# A nanobody against Haemophilus influenzae HI_1082

The target is the uncharacterized protein HI_1082 from Haemophilus influenzae.

Target sequence: MELQKIEQILKDTLNIAEVYAQGENAHFGVIVVSDEIAALSRVKQQQTIYAPLMPYFSTGEIHALTIKTYTVEKWKRDRALNQFN

Starting nanobody (VHH), numbered sequentially along the chain: EVQLVESGGGLVQPGGSLTLSCAASGFTFSDDIDAWYRQAPGKKRELVAYILTDGSTHYMDSVKGRFTISRDNAKNSVYLQMNSLRAEDTAVYYCAKLGPDLGDDETSGYLYWGQGTLVTVSS

A model of the two together, with the target as the first chain:
Amino acid sequence: MELQKIEQILKDTLNIAEVYAQGENAHFGVIVVSDEIAALSRVKQQQTIYAPLMPYFSTGEIHALTIKTYTVEKWKRDRALNQFN
Amino acid sequence: EVQLVESGGGLVQPGGSLTLSCAASGFTFSDDIDAWYRQAPGKKRELVAYILTDGSTHYMDSVKGRFTISRDNAKNSVYLQMNSLRAEDTAVYYCAKLGPDLGDDETSGYLYWGQGTLVTVSS
Repeated sequence: MELQKIEQILKDTLNIAEVYAQGENAHFGVIVVSDEIAALSRVKQQQTIYAPLMPYFSTGEIHALTIKTYTVEKWKRDRALNQFN
Repeated sequence: EVQLVESGGGLVQPGGSLTLSCAASGFTFSDDIDAWYRQAPGKKRELVAYILTDGSTHYMDSVKGRFTISRDNAKNSVYLQMNSLRAEDTAVYYCAKLGPDLGDDETSGYLYWGQGTLVTVSS
């Protein structure tokens, strides 16, 4: 599974501008930057982000996915610590 | 140890009905996404249905109106009710569970699979 595909699926489905993916060997991590999603409970964040990706677990393209959600403000402070370009 | 065990597969006539069950052990499922996937001979495994923690559901287009996913938290079980079965529904059906590991600032999830149960729809 290409990282750019993960980012594009989430951006398009969730209508958000900033998603950063990394990982390899079907073990991926994503950072989602959205004030709206960050305001949801942790369980709801999980469901919102995992749901559009469920078809890709069937192909073995994704076995594990780590999610980290940021507000826009927090992301501005922390982005240097997360090696996503 | 986490385990998913499917049951209820078998041979059924076109137009018939079948209920698949998936017994889960080794984790709490109240925060998990539960799903059914299937793999027909010579095809890739595909998502059939999933159910979210809040009970909302999703179905692939070809099964909408015929299949129903449900969950019984007290029994740690997930079900797939299959009605109006067709020959193209013949496949090995797998239950799956996406289990979150809620850390301080992040959620990790990975998919657990069962062994599969064969459904054959044939006259």

All structures and outcomes here are computed, so calling a mutant superior or inferior reflects a predicted interface score and not a measured affinity.

## The three CDR loops

The first mutant combines I33V in the binder's CDR1 with E106W in CDR3, and it is inferior by the score to the starting design. One replacement trims a hydrophobic side chain, while the other exchanges a carboxylate for a large indole ring. Neither design is placed reliably on the target, so contacts cannot explain the difference. The starting design remains the parent sequence, meaning the best design so far, from which each new mutant is made and against which it is judged.

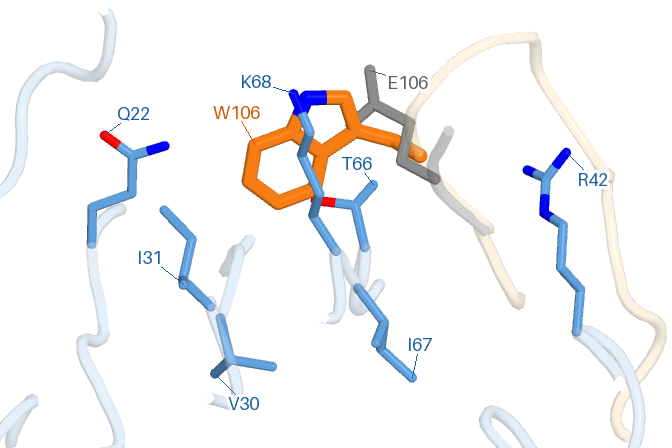
Binder replacement E106W, with the old side chain in gray, the new one in orange, and target residues including R42, T66, I67 and K68 in blue. Dashes in these pictures mark polar contacts in a single prediction; a bond that most other predictions lack is treated as absent in the text.

Pairing D54T in CDR2 with T107M in CDR3 also gives an inferior score. The binder loses a negative charge at 54 and gains a long, flexible, nonpolar side chain at 107. Its position on the target is still uncertain, and the loss cannot be assigned to either replacement. Both are discarded.

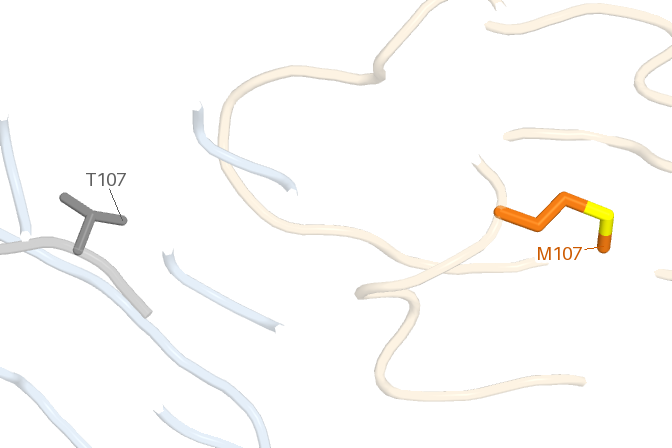
Binder replacement T107M, with the old binder superimposed on the new pose and no target residue near enough to draw.

On its own, T107V is probably inferior by the score. Valine keeps the branched shape of threonine but has a methyl group in place of the hydroxyl, so this is mainly a change in polarity. There is no dependable model of what that methyl group meets, and the parent sequence stands.

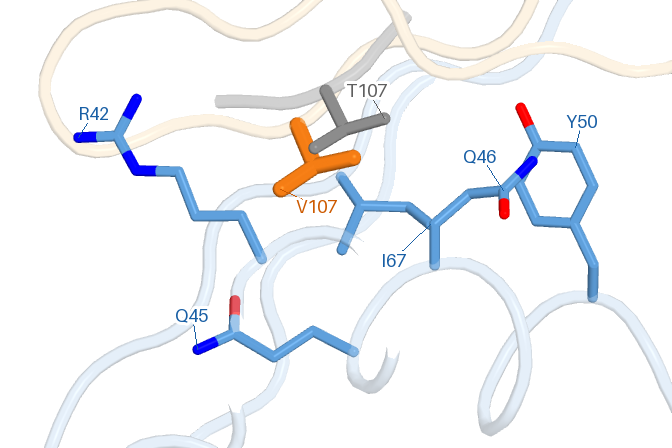
Binder replacement T107V with target R42, Q45, Q46, Y50 and I67.

The next mutant carries L98F and L111I, near opposite ends of CDR3, and its score is inferior. Both positions stay hydrophobic but change shape, one acquiring an aromatic ring and the other a branch closer to the backbone. The complex is too uncertain to show which change is responsible, and neither is kept.

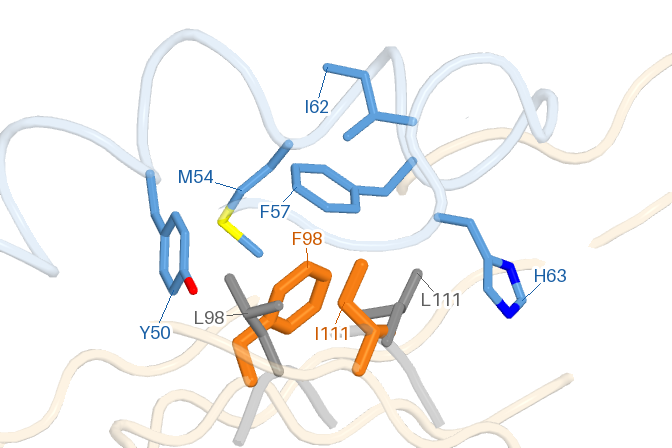
Binder replacements L98F and L111I with target Y50, M54, F57, I62 and H63.

With Y50L in the binder's CDR2 and D104Q in CDR3, the design is probably inferior by the score. It gives up an aromatic ring and a negative charge without settling into a credible binding geometry. The cause is unresolved, and the parent sequence is unchanged.

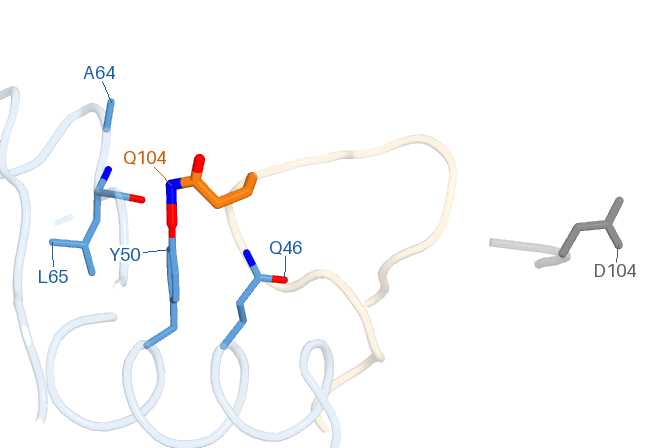
Binder replacement D104Q with target Q46, Y50, A64 and L65, the old binder superimposed on the new pose.

I33L in CDR1 together with L98V in CDR3 proves inferior by the score. These are conservative replacements, one moving a branch and the other shortening a side chain by a carbon. Again the model offers no trustworthy contacts to interpret, and both are dropped.

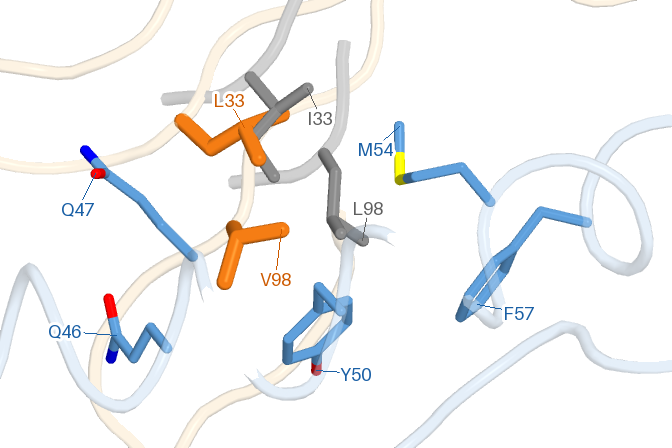
Binder replacements L98V and I33L with target Q46, Q47, Y50, M54 and F57.

## CDR3 and the target's helix and strand

A mutant combining T107V with L111M, both in CDR3, is superior by the score. The binder now takes up a well-defined position. Its V107 rests against Q46 and Y50 of a target helix and forms a main-chain hydrogen bond with the backbone of target I67, in a strand. Binder M111 lies against target M54 and F57, a nonpolar patch that suits a flexible thioether side chain.

Because T107V alone is probably inferior, adding L111M appears to make the difference. Methionine may adapt to the patch better than branched leucine does, although whether it would help without V107 is untested. The double mutant becomes the parent sequence.

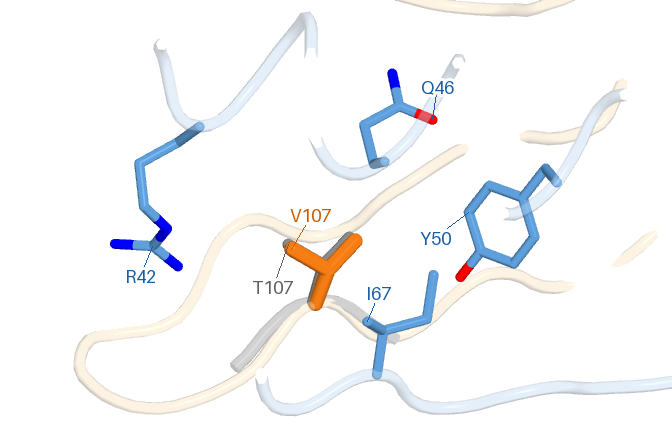
Binder replacement T107V with target R42, Q46, Y50 and I67.

Introducing I33L in CDR1 and M111R in CDR3 makes the design inferior by the score. Binder I33 touches target Q47 and M54, whereas L33 touches Q47 and A51. Binder R111 still reaches target M54 and F57, and it adds both packing and a hydrogen bond with target Y50. The cost of putting a charged group on a nonpolar patch may outweigh that bond. However, two residues change and the binder sits differently on the target, so arginine cannot be singled out. The parent sequence keeps I33 and M111.

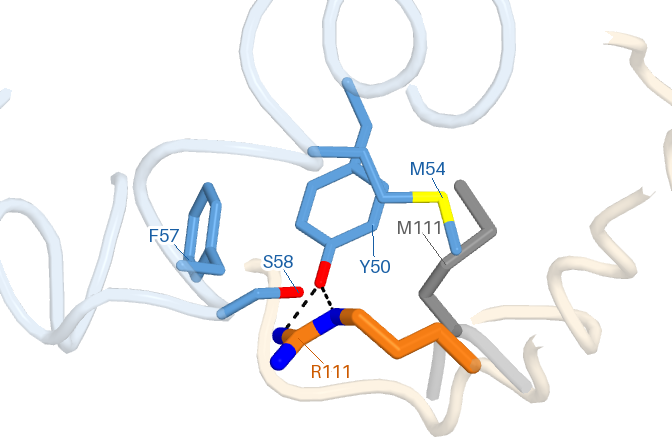
Binder replacement M111R with target Y50, M54, F57 and S58, the old binder superimposed on the new pose.

The CDR3 replacements P100L and L102R yield a mutant that is far superior by the score. Binder P100 contacts only target Q46, while L100 also reaches the ring of target Y50. Binder L102 merely grazes target R42, V43 and Q46, whereas R102 lies against R42. Elsewhere, binder D54 gains hydrogen bonds and packing with target Q47. Binder I33 loses its packing with Q47, T53 loses a hydrogen bond to it, and M111 leaves target M54.

Leucine offers the tyrosine ring a longer nonpolar side chain and lifts the backbone restriction imposed by proline. Two arginines can also stack despite their like charges. This mutant alone cannot divide the credit, and both replacements pass into the parent sequence.

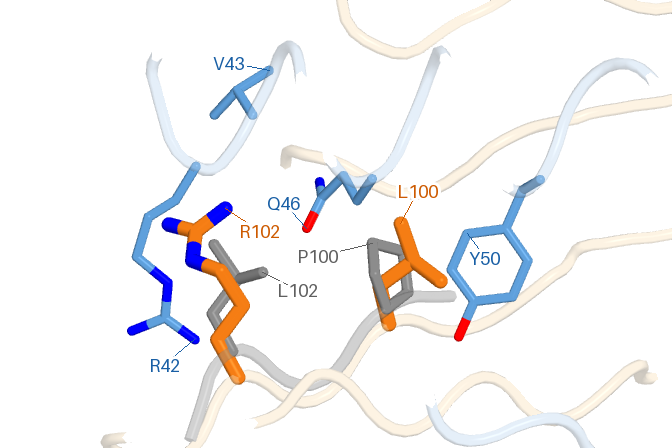
Binder replacements L102R and P100L with target R42, V43, Q46 and Y50.

When L100P is combined with E106T in the same loop, the score is far inferior. The restored proline keeps its contact with target Q46 but loses target Y50. Binder T106 lies against target T66 and K68, as the glutamate does, but its backbone no longer bonds to target R42. The loop also loses the packing of R102 against target R42, along with backbone hydrogen bonds from G103 to target R42 and from V107 to target Y50. New CDR1 contacts, from D31 to target V43 and from I33 to target Q47 and Y50, evidently do not compensate. The mutant is set aside.

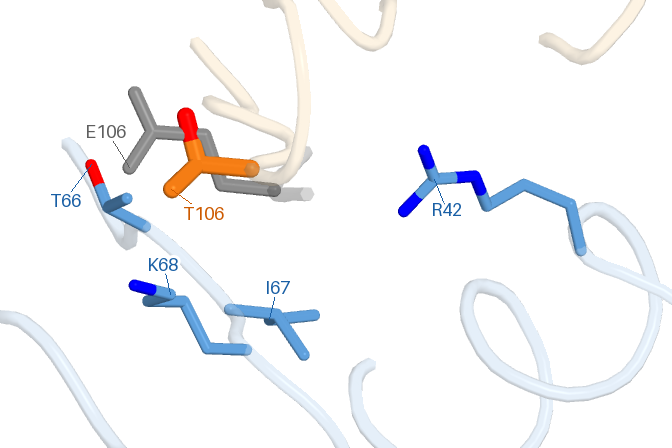
Binder replacement E106T with target R42, T66, I67 and K68.

E106T alone is about level with the parent sequence by the score. With L100 present, binder T106 preserves both the backbone hydrogen bond to target R42 and the packing against T66 and K68. Added contacts from binder I33 to target Q47 and Y50, and from binder D105 to target K68, bring no clear benefit. E106 is retained, although its charge seems dispensable.

This mutant differs from the preceding one only at position 100, which points to L100P as the source of that large loss. It also suggests that L100 supplies much of the earlier gain, since R102 does not sustain the score once proline returns.

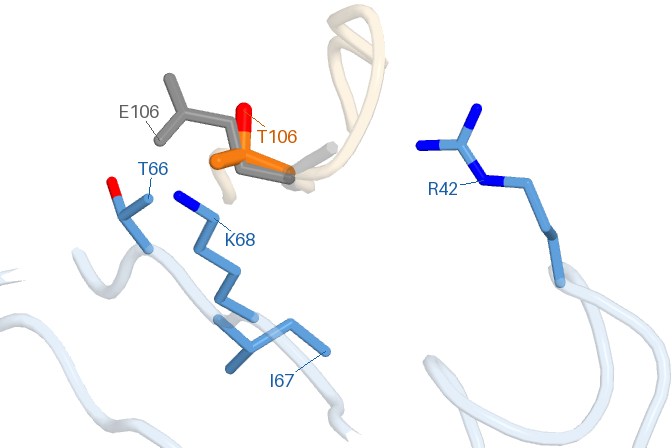
The single binder replacement E106T with target R42, T66, I67 and K68.

V107Y, also in CDR3, is superior by the score. The backbone hydrogen bonds from this position to target Y50 and I67 persist, as does packing against Q46 and I67. The tyrosine trades valine's packing against target Y50 for contact with R42. An aromatic ring is a good partner for arginine, offering a broad face to its aliphatic stem or its flat, charged end, and this may explain the gain.

Hydrogen bonds also appear from binder T53 to target Q46 and from binder Y110 to target H63. The charge of binder R102 now lies close to that of target R42, a possible penalty within an overall improvement. Y107 joins the parent sequence.

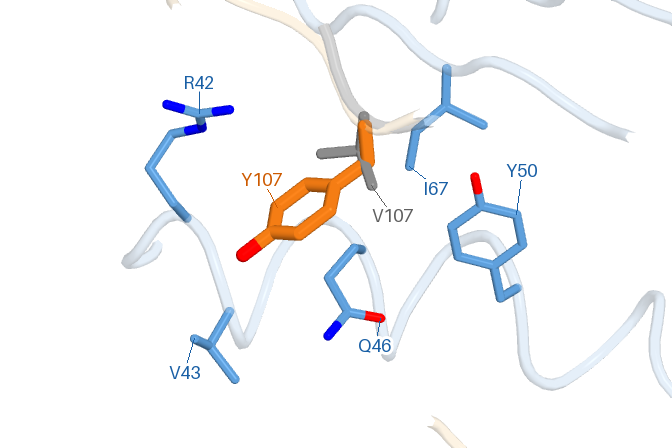
Binder replacement V107Y with target R42, V43, Q46, Y50 and I67.

## CDR2 and the target's helical face

The binder replacement Y50I gives a far inferior score. The binder's tyrosine spans target A51 and M54, while the shorter isoleucine reaches only M54. The effects extend to the framework, where Y37 loses its packing against target S58 and R45 loses its hydrogen bonds with the same residue.

Other contacts form: binder L52 meets target A51, binder D105 makes a salt bridge with target K74, and binder Y107 bonds to the backbone of target R42. These do not rescue the design. A plausible reading is that the ring both covers a nonpolar surface and helps seat the neighboring framework. Binder Y50 stays.

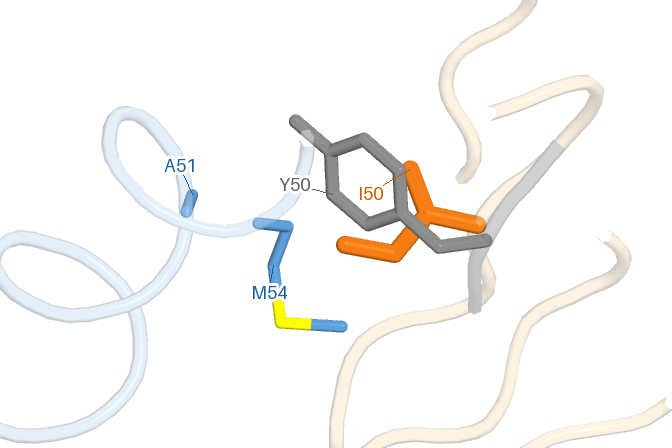
Binder replacement Y50I with target A51 and M54.

The mutant T53S, which removes a single methyl group from CDR2, is inferior by the score. Binder T53 fits against target V43 and Q47, forms a hydrogen bond with Q46, and bonds through its backbone to Q47. Serine has a hydroxyl too, yet it only brushes V43 and Q46. Neighboring binder D54 loses its packing and backbone hydrogen bond with target Q47, and binder R45 loses its bond to the backbone of target S58. A new backbone hydrogen bond from binder D31 to target Q46 does not make up the difference.

The methyl group probably provides packing that holds the nearby polar groups in register. The parent sequence keeps T53.

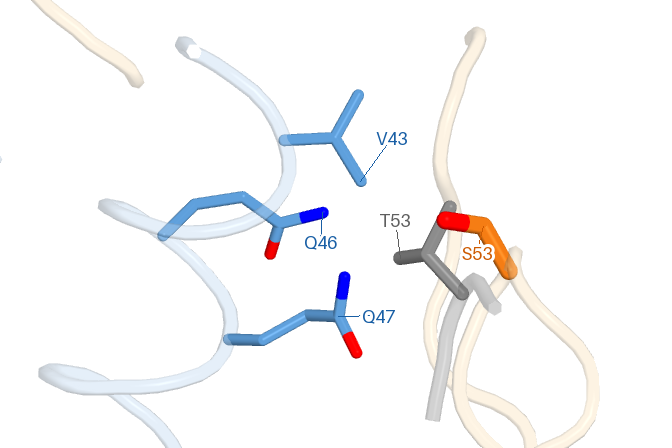
Binder replacement T53S with target V43, Q46 and Q47.

## CDR3 around target Y50

Together, L98W and Y107Q are far inferior by the score. In the parent sequence, binder L98 nestles against target Y50 and F57, while binder Y107 lies against target R42, Q46 and I67. The mutant can no longer be placed reliably, so its contacts are unknown. Tryptophan may be too bulky for the leucine site, and glutamine may be a poor substitute for an aromatic surface, but the two effects are not separated. Neither replacement is adopted.

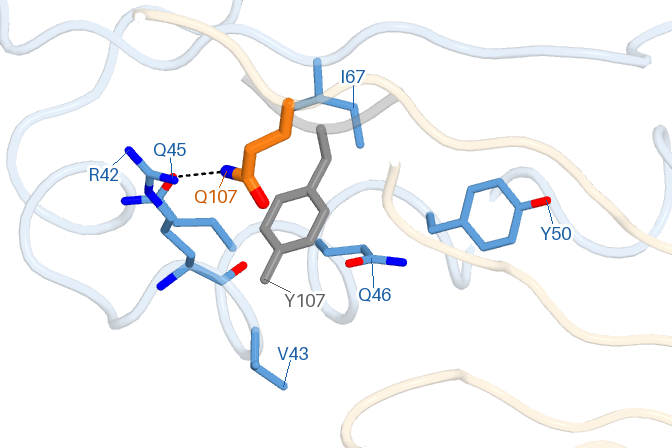
Binder replacement Y107Q with target R42, V43, Q45, Q46, Y50 and I67.

## The interface as a whole

The best design overall is the one produced by V107Y, which differs from the start by P100L, L102R, T107Y and L111M. It is far superior to the starting design by the score, and its interface is predicted with confidence.

Final sequence: EVQLVESGGGLVQPGGSLTLSCAASGFTFSDDIDAWYRQAPGKKRELVAYILTDGSTHYMDSVKGRFTISRDNAKNSVYLQMNSLRAEDTAVYYCAKLGLDRGDDEYSGYMYWGQGTLVTVSS

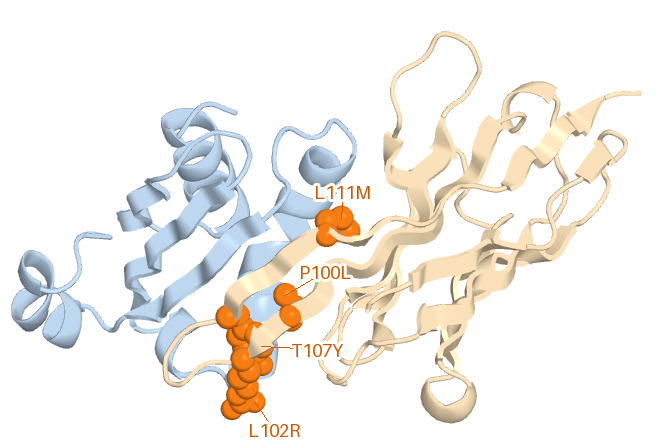
The whole final complex, with the target in pale blue, the binder in pale orange, and side chains that differ from the start as orange spheres.

The predictions favor a CDR3 that pairs with the target's strand while covering the adjacent helical surface. Binder Y107, G109 and M111 make backbone-to-backbone hydrogen bonds with target I67, L65 and H63, respectively, and the backbones of binder G103, D104 and E106 engage target R42. The favored side chains are leucine at 100 against target Y50, tyrosine at 107 against target R42, and methionine at 111 against target F57, with binder L98 bridging target Y50 and F57. Position 106 accepts glutamate or threonine, and the separate value of R102 is unknown.

Outside CDR3, the predictions favor tyrosine at binder position 50, over target A51 and M54, and threonine at 53, beside target V43, Q46 and Q47. Binder D54 adds hydrogen bonds to target Q47, while framework residues Y37, R45, L47 and W113 extend the interface across the target's M54 to S58 segment.

The clearest things to avoid in the binder are proline at 100, isoleucine at 50 and serine at 53. Arginine at 111, tryptophan at 98 and glutamine at 107 are also suspect, though each is seen only alongside another replacement. Overall, the predictions favor closely fitted nonpolar and aromatic side chains supporting backbone hydrogen bonds, and a new hydrogen bond or salt bridge elsewhere does not repay the loss of that fit in these mutants.